The starting design is a 65-residue helical minibinder set against a DUF2147 domain-containing protein from Bacteroidota. All structures and changes in binding described here are computed, and none has been checked by measurement.

Target sequence: MKAVSILVLLLATFTLQAQDIFGKWKTIDDNTGKPRSVVEIYEKDGKAYGKILKLFREPGEDPDPICDECTDYRKNQRVIGMTIITDMVRDGDEWEDGEILDPENGKVYDCKLWVEDGKLKVRGYVAFFFRTQTWLPYTGE

Starting binder sequence: QSILEQMIDDVKEEIYIIAENNGAAAALETEENVELPEESFNRMVPLFIRLSKLRRLYEAEQAAQ

Computed backbone of the complex, before any changes:
């Protein structure tokens, strides 16, 4: 009886499963293809959140910027360490019903997250209009 | 037409122009999600925020009658 149960478990581990959204991701500027930041997505109390760990600064850019365009409790707070993804709720293979902040312009968007081909898809909405970014796994490089 | 209604109509027209310029005006009637270029998407954000605020003010005015 135990040998049959073990075999079933081993067969189940051969199923291709979607990578979950948790971990460290390198954010990519859609226009230049260059990395901009590292965001860690983590779970707290059944919801998902994302925090900026690091910024990739170009020469002449402020190495430690604040969100001076923010209009909520994040106004004038340091961007490094800021929680920019909040209150995401799992819905099947996707996470939704939360928000994402762009700290460069202070705008907050309704957000959907999912993993596709080992990459994180980050979609921001205003009404029926959206933009989707693709973030890459961050390995510390 | 009230001042709030005119302000709402003006914001809706601005939204329509941006959507039409991107071939996306149908989404305003069908409510189908459509992707926009970054510049157009960023212009939409403050317009929808303003529209939502104006609608709440208009509803409050109507409820106070």
């Amino acid at each position: 009886m135990k040998a049959v149960s073990i075999l079933v478990l081993l067969l189940a581990t051969f199923t291709l499963q979607a990578q979950d959204i948790f971990g460290k991701w390198k954010t990519i500027d859609d226009n230049t293809g260059k990395p901009r930041s590292v965001v860690e997505i983590y779970e707290k109390d059944g919801k998902a959140y994302g925090k900026i760990l690091k910024l990739f600064r170009e020469p002449g850019e402020d190495p430690d910027p604040i969100c001076d365009e923010c209009t909520d409790y994040r106004k004038n707070q340091r961007v490094i360490g800021m929680t920019i993804i909040t209150d995401m709720v799992r819905d099947g293979d996707e996470w939704e019903d939360g928000e994402i902040l762009d700290p460069e312009n202070g705008k907050v968007y309704d957000c959907k997250l999912w993993v596709e081909d080992g990459k994180l898809k980050v979609r921001g909405y205003v009404a029926f209009f959206f933009r989707t970014q693709t973030w890459l796994p961050y390995t510390g490089e | 037409q009230s001042i709030l209604e005119q302000m709402i109509d003006d914001v809706k027209e601005e939204i329509y122009i941006i959507a039409e310029n991107n071939g996306a005006a149908a989404a305003l009637e069908t409510e189908e999600n459509v992707e926009l270029p970054e510049e157009s998407f960023n212009r939409m954000v403050p317009l929808f925020i303003r529209l939502s605020k104006l609608r709440r003010l208009y509803e409050a005015e109507q409820a106070a009658q």

The binder sits around a target hairpin whose strands turn at A127 and F128. The loop after binder helix 2 runs along the hairpin, with V34 and L36 making backbone hydrogen bonds to it. Binder helix 3 lays F41, V45 and F48 across its face, and side chains from all three helices gather around target F129. Swaps are always in the binder, and each design is built on and compared with the best so far, called the parent.

## Design 1: E31->I

E31, in the binder loop, rests against target F128. The swap to isoleucine is predicted to weaken affinity and is dropped. I31 still meets F128, while binder V34 loses contact with target F129. Greater hydrophobicity brings no evident reward here, though the contacts offer no firm explanation.

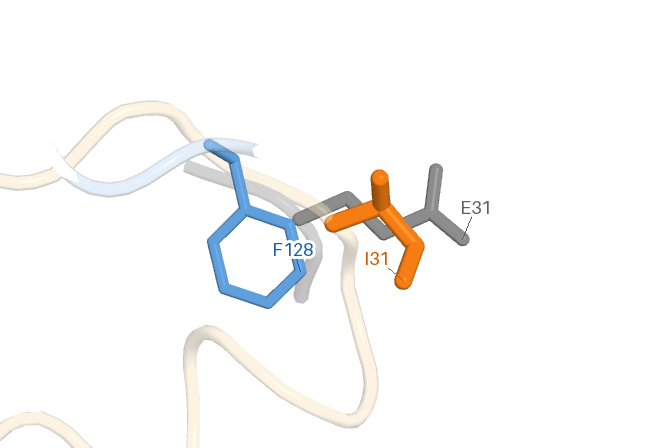
E31->I beside target F128, with the old side chain gray, the new one orange and target residues blue, as in all close-ups. Only one of the repeated predictions is pictured each time, with dashes for its possible hydrogen bonds; the discussion ignores those that don't recur across predictions.

## Design 2: E38->W

E38, on helix 3, hydrogen-bonds to target N31 and lies against R131. Tryptophan is computed to be roughly neutral for binding and is not kept. W38 retains both interactions and adds packing with target D30 and N31. The extra surface may simply offset the loss of a negative charge near the arginine.

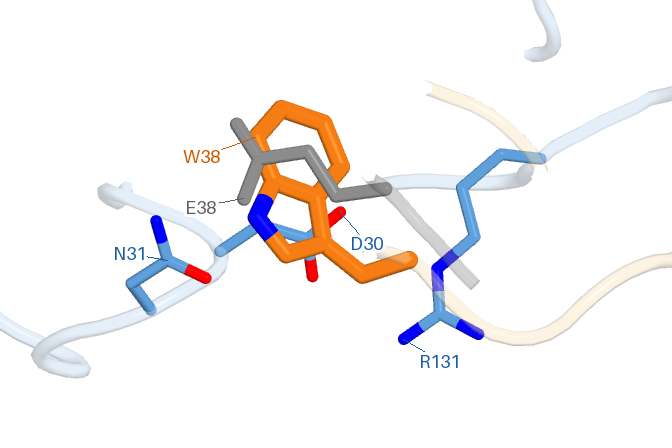
E38->W with target D30, N31 and R131.

## Design 3: F48->Y

F48, on helix 3, covers target V126, A127 and F129. The tyrosine variant is predicted to associate more readily and becomes the parent. Y48 touches the same residues, so the aromatic packing survives. No new hydrogen bond to the target appears, leaving the gain unexplained by the contacts.

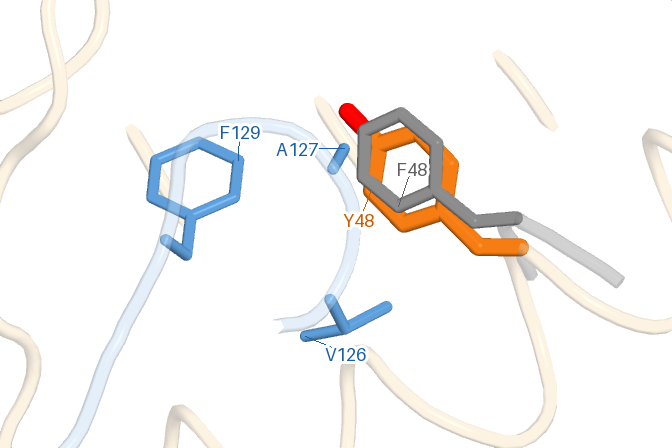
F48->Y with target V126, A127 and F129.

## Design 4: E35->D

Loop residue E35 lies against target F130 and hydrogen-bonds to the backbone of T132. Carrying aspartate, the binder is impaired in modelled binding, and the parent stands. D35 keeps F130 but loses the T132 bond, probably because it is too short. Binder V34 also leaves target F129, and L36 loses its backbone bond to R131.

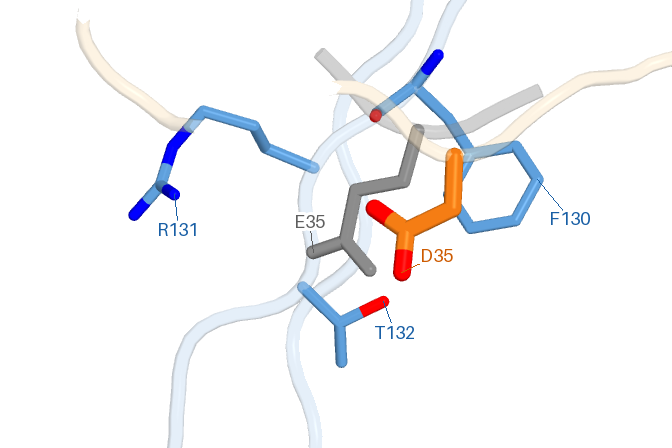
E35->D with target F130, R131 and T132.

## Design 5: E31->L and L36->M

In the loop, E31 touches target F128, while L36 sits against F129 and bonds through its backbone to F130 and R131. The pair is predicted to be strongly destabilizing for binding and is discarded. The binder cannot be placed reliably, so neither swap can be singled out.

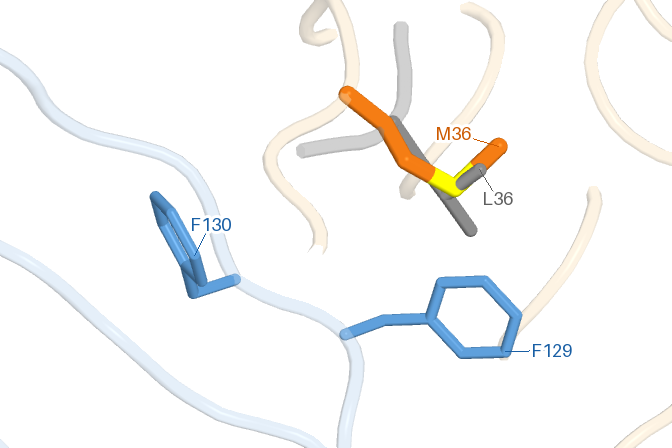
L36->M with target F129 and F130.

## Design 6: L36->E

Here only L36, the loop's leucine against target F129, changes. The variant is expected to bind far less avidly than the parent and is dropped. E36 keeps the F129 contact and backbone bonds, and binder N33 gains target Y125. The likely cost is holding a carboxylate in a nonpolar spot beside an aromatic ring.

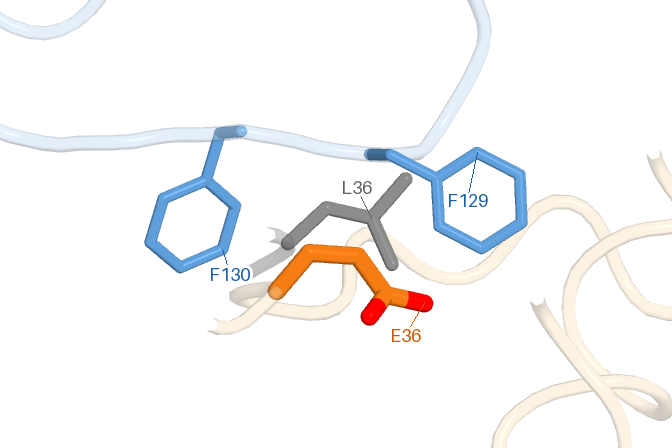
L36->E with target F129 and F130.

## Design 7: L36->E and P37->S

The same swap of L36, which touches target F129, is paired with one at loop residue P37, which only grazes R131. Together they greatly weaken predicted affinity, and the parent stays. S37 meets target F130 and bonds to its backbone, but E36 has no lasting contact, and binder A19 and Y48 leave F129. Serine evidently fails to make up for the missing leucine.

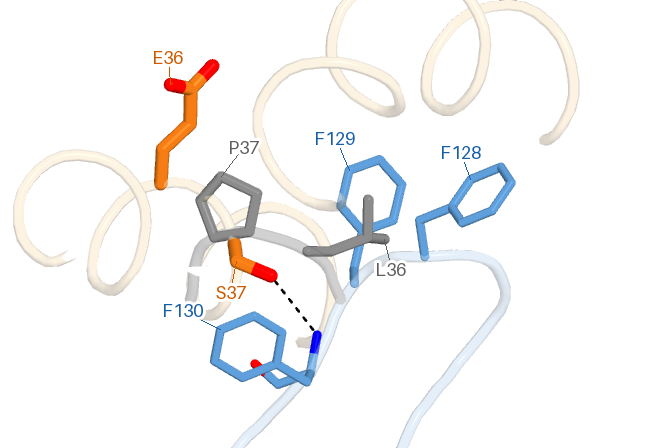
L36->E and P37->S with target F128, F129 and F130, the old binder laid onto the new pose.

## Design 8: L36->A

Alanine trims the L36 side chain that lies against target F129. This is computed to be highly unfavorable for binding and is not kept. A36 preserves the backbone bonds and still touches F129. Since no charge is introduced, the result suggests that leucine's nonpolar bulk itself matters.

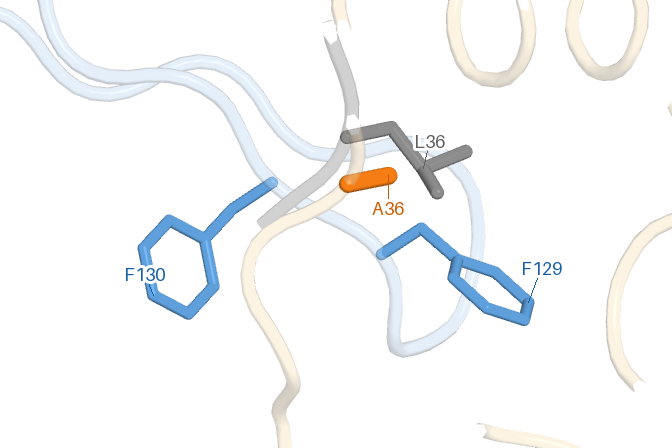
L36->A with target F129 and F130.

## Design 9: L28->Q and L36->P

L28 on helix 2 and L36 in the loop both contact target F129. The double variant is predicted to associate far less readily and is discarded. No dependable binding arrangement emerges. Proline lacks the amide hydrogen used in strand pairing, and glutamine adds polarity beside F129, so either could contribute.

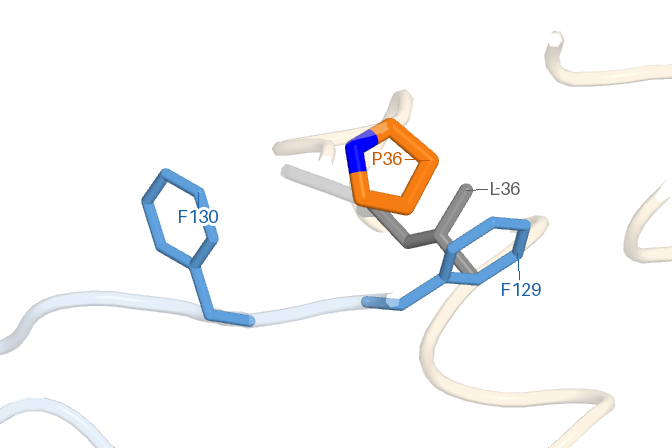
L36->P with target F129 and F130.

## Design 10: E31->F and N33->W

Loop residues E31 and N33 touch target F128 and F130, respectively. With both made aromatic, the binder is severely impaired in predicted binding, and the parent stands. F31 keeps F128, and W33 spreads over target Y125, F128 and F130. However, binder V34 loses F129 and L36 loses its bond to R131, suggesting that the added bulk disturbs the loop's fit.

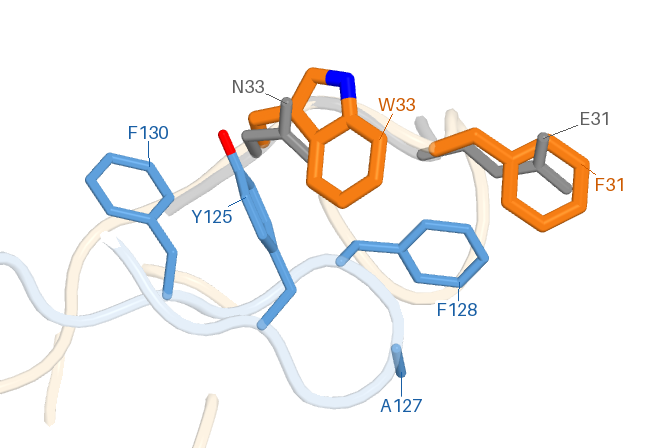
N33->W and E31->F with target Y125, A127, F128 and F130.

## Design 11: A27->G and Y48->A

A27, on helix 2, only brushes target F128 and F129, whereas Y48 covers V126, A127 and F129. The swaps are modelled as strongly destabilizing for binding and are dropped. The binder's position becomes uncertain. Removing the ring plausibly uncovers the hairpin tip, and glycine may loosen the helix, but the effects cannot be separated.

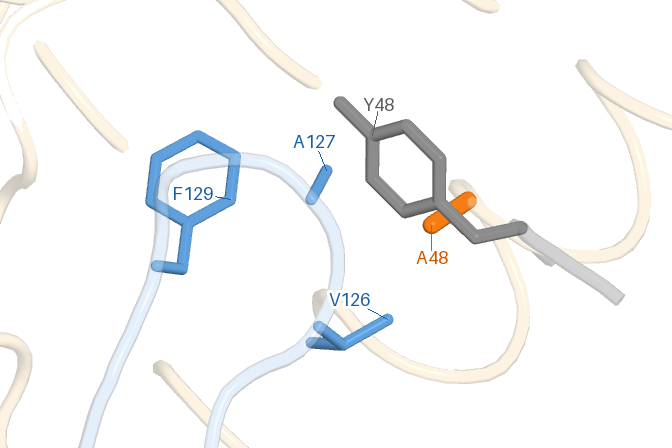
Y48->A with target V126, A127 and F129.

## Design 12: E38->K and F41->P

On helix 3, E38 now touches only target R131, while F41 spans Y109 and much of the hairpin. The variant is expected to bind far less avidly and is discarded. No trustworthy complex is obtained. Proline removes a central ring and may distort the helix, while lysine brings a positive charge near R131.

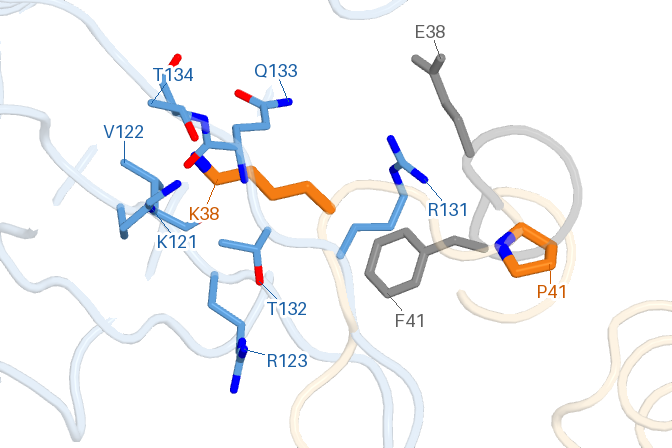
F41->P and E38->K with target K121 to R123 and R131 to T134, the variant laid onto the earlier design's pose.

## Design 13: L28->F

L28 reaches from helix 2 to target F129. Phenylalanine leaves predicted affinity about as it is, and the parent is retained. F28 still meets F129, while binder N33 gains target Y125 and V34 loses F129. The position appears to accept a larger nonpolar group without profiting from it.

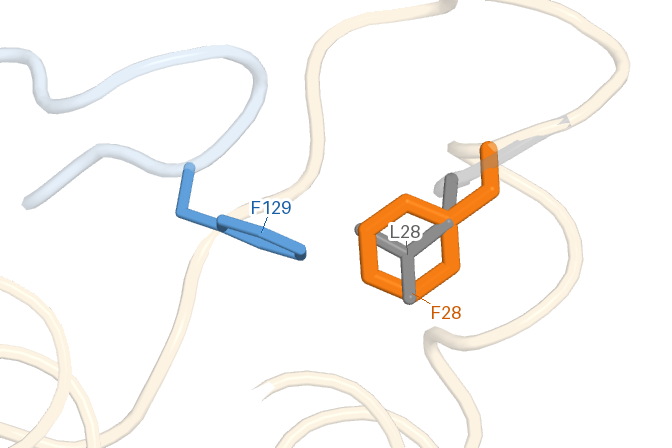
L28->F with target F129.

## Design 14: A27->N and N33->P

A27 on helix 2 skims target F128 and F129, and N33 in the loop touches F130. The pair is computed to be favorable for binding and forms the new parent. N27 now rests against F128, as does binder L28, and P33 keeps F130. Better enclosure of F128 and a stiffer loop are both plausible reasons, though neither swap is tested alone.

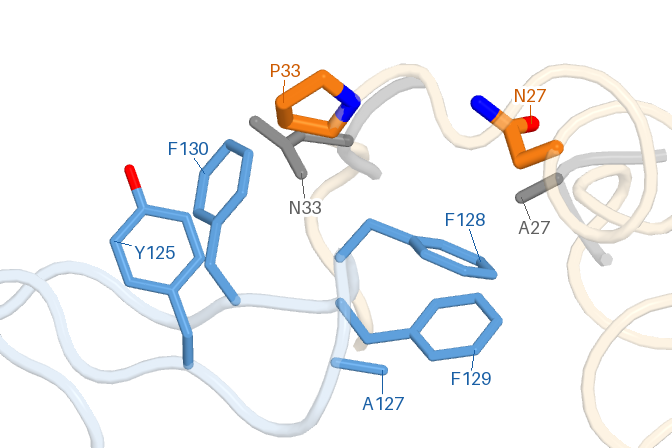
N33->P and A27->N with target Y125 and A127 to F130.

## Design 15: I49->Y

I49, on helix 3, makes only glancing contact with target K107. The tyrosine variant is predicted to associate about as readily as the parent and is not adopted. Y49 hydrogen-bonds to the backbone of target V108, a bond that may do little more than replace one to water.

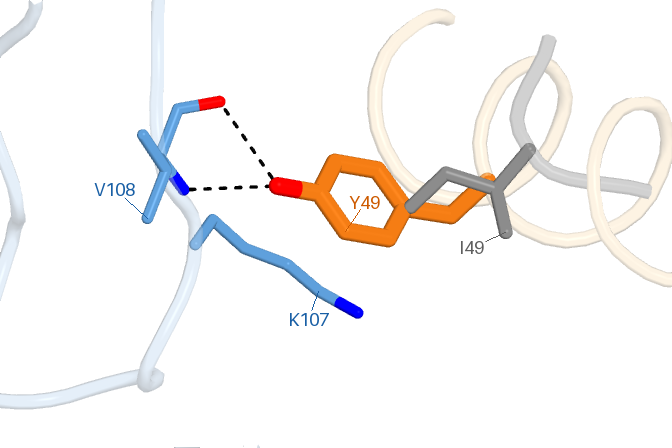
I49->Y with target K107 and V108.

## Design 16: L28->M and I49->Y

L28 now touches target F128 and F129, and I49 still just reaches K107. Carrying both swaps, the binder is improved in predicted binding and becomes the parent. M28 contacts both rings, and Y49 lies along K107 while bonding to the V108 backbone. Because tyrosine alone is neutral, the gain seems to need methionine, whose flexible chain may fit the rings better. Whether it also needs Y49 is untested.

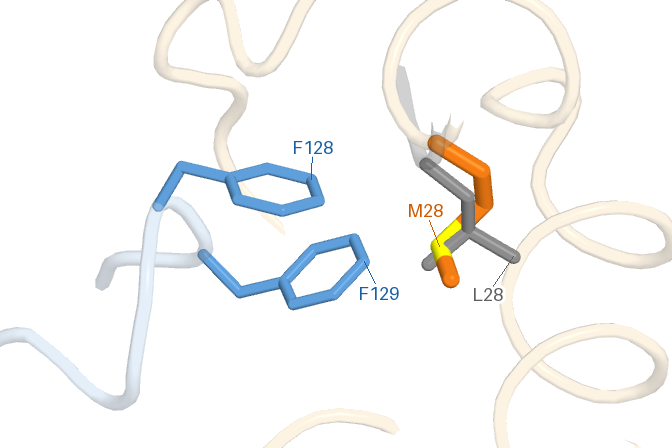
L28->M with target F128 and F129.

## Design 17: L36->D

L36 still adjoins target F129 and bonds to F130 and R131 through its backbone. Aspartate is computed to be strongly destabilizing for binding and is dropped. The binder has no well-defined placement. A short, charged side chain probably combines the drawbacks of alanine and glutamate here.

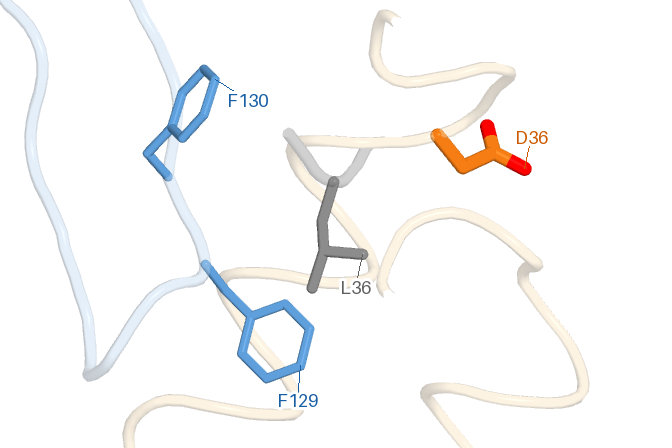
L36->D with target F129 and F130, the variant laid onto the earlier design's pose.

## Design 18: E35->K and F41->Y

Loop residue E35 touches target F130 and bonds to T132, while F41 on helix 3 contacts Y109, Y125, V126 and F129 to R131. The variant is expected to bind far less avidly, and the parent stands. K35 loses the T132 bond, and Y41 bonds to the target G124 backbone but gives up Y109 and Y125. Binder L36 also loses its R131 bond, and V45 leaves target K107. Either swap could be unsettling the fit.

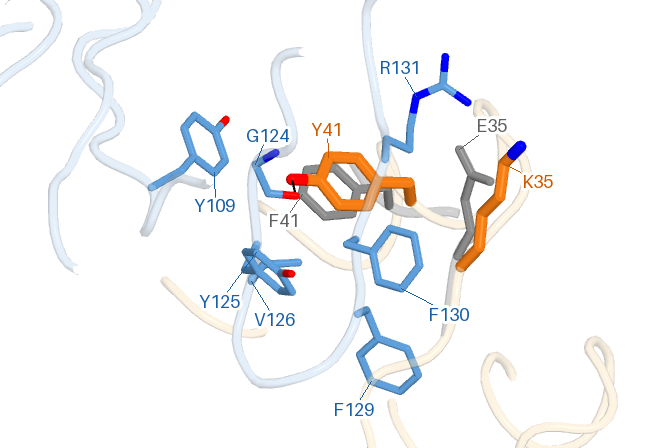
F41->Y and E35->K with target Y109, G124 to V126 and F129 to R131.

## Design 19: N27->A and M28->G

On helix 2, N27 touches target F128, and M28 touches F128 and F129. The pair greatly weakens predicted affinity and is discarded. Neither new residue holds a contact, binder E31 leaves F128, F41 leaves F129, and L36 loses its R131 bond. Helix 2 appears to let go of the hairpin tip, with effects across the interface.

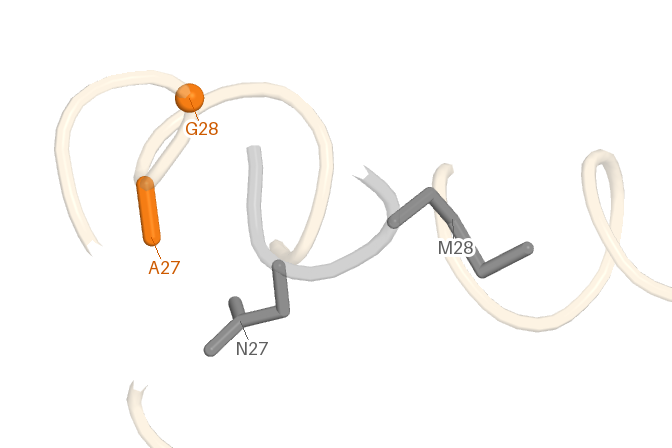
M28->G and N27->A, the old binder laid onto the new pose, with no target residue close enough to be drawn.

## The final design

Design 16 is the best overall, carrying A27->N, L28->M, N33->P, F48->Y and I49->Y. Its interface is modelled with confidence, and it is predicted to bind far better than the start.

Final binder sequence: QSILEQMIDDVKEEIYIIAENNGAAANMETEEPVELPEESFNRMVPLYYRLSKLRRLYEAEQAAQ

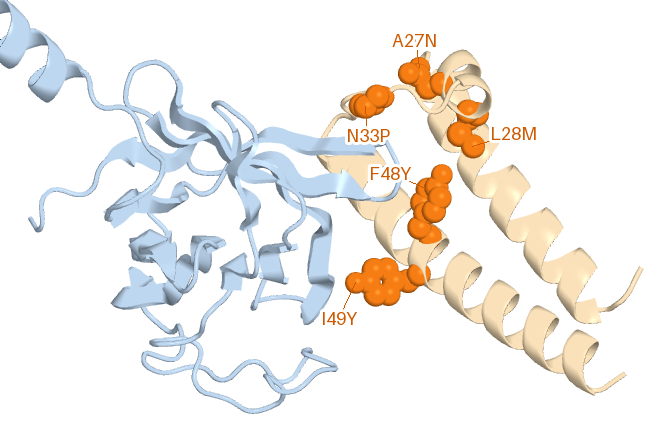
The final complex, with the target pale blue, the binder pale orange and the side chains that differ from the start as orange spheres.

The predictions favor a binder that surrounds target F128 and F129 with largely nonpolar side chains and pairs with the hairpin backbone through positions 34 and 36. Leucine at binder position 36 is the clearest preference, since small or acidic replacements fare far worse even when the backbone bonds survive. Position 35 favors glutamate, long enough to reach target T132, and position 31 does better with glutamate than isoleucine.

On helix 3, the favored binder keeps F41 across the hairpin and tyrosine at 48 over its tip, while positions 38 and 49 tolerate large aromatics. N27 with P33, and M28 with Y49, are supported as pairs. The predictions argue against shrinking the side chains around target F129 and, on the evidence of double swaps only, against proline at 36 or 41, glycine in helix 2, and bulky aromatics at both 31 and 33.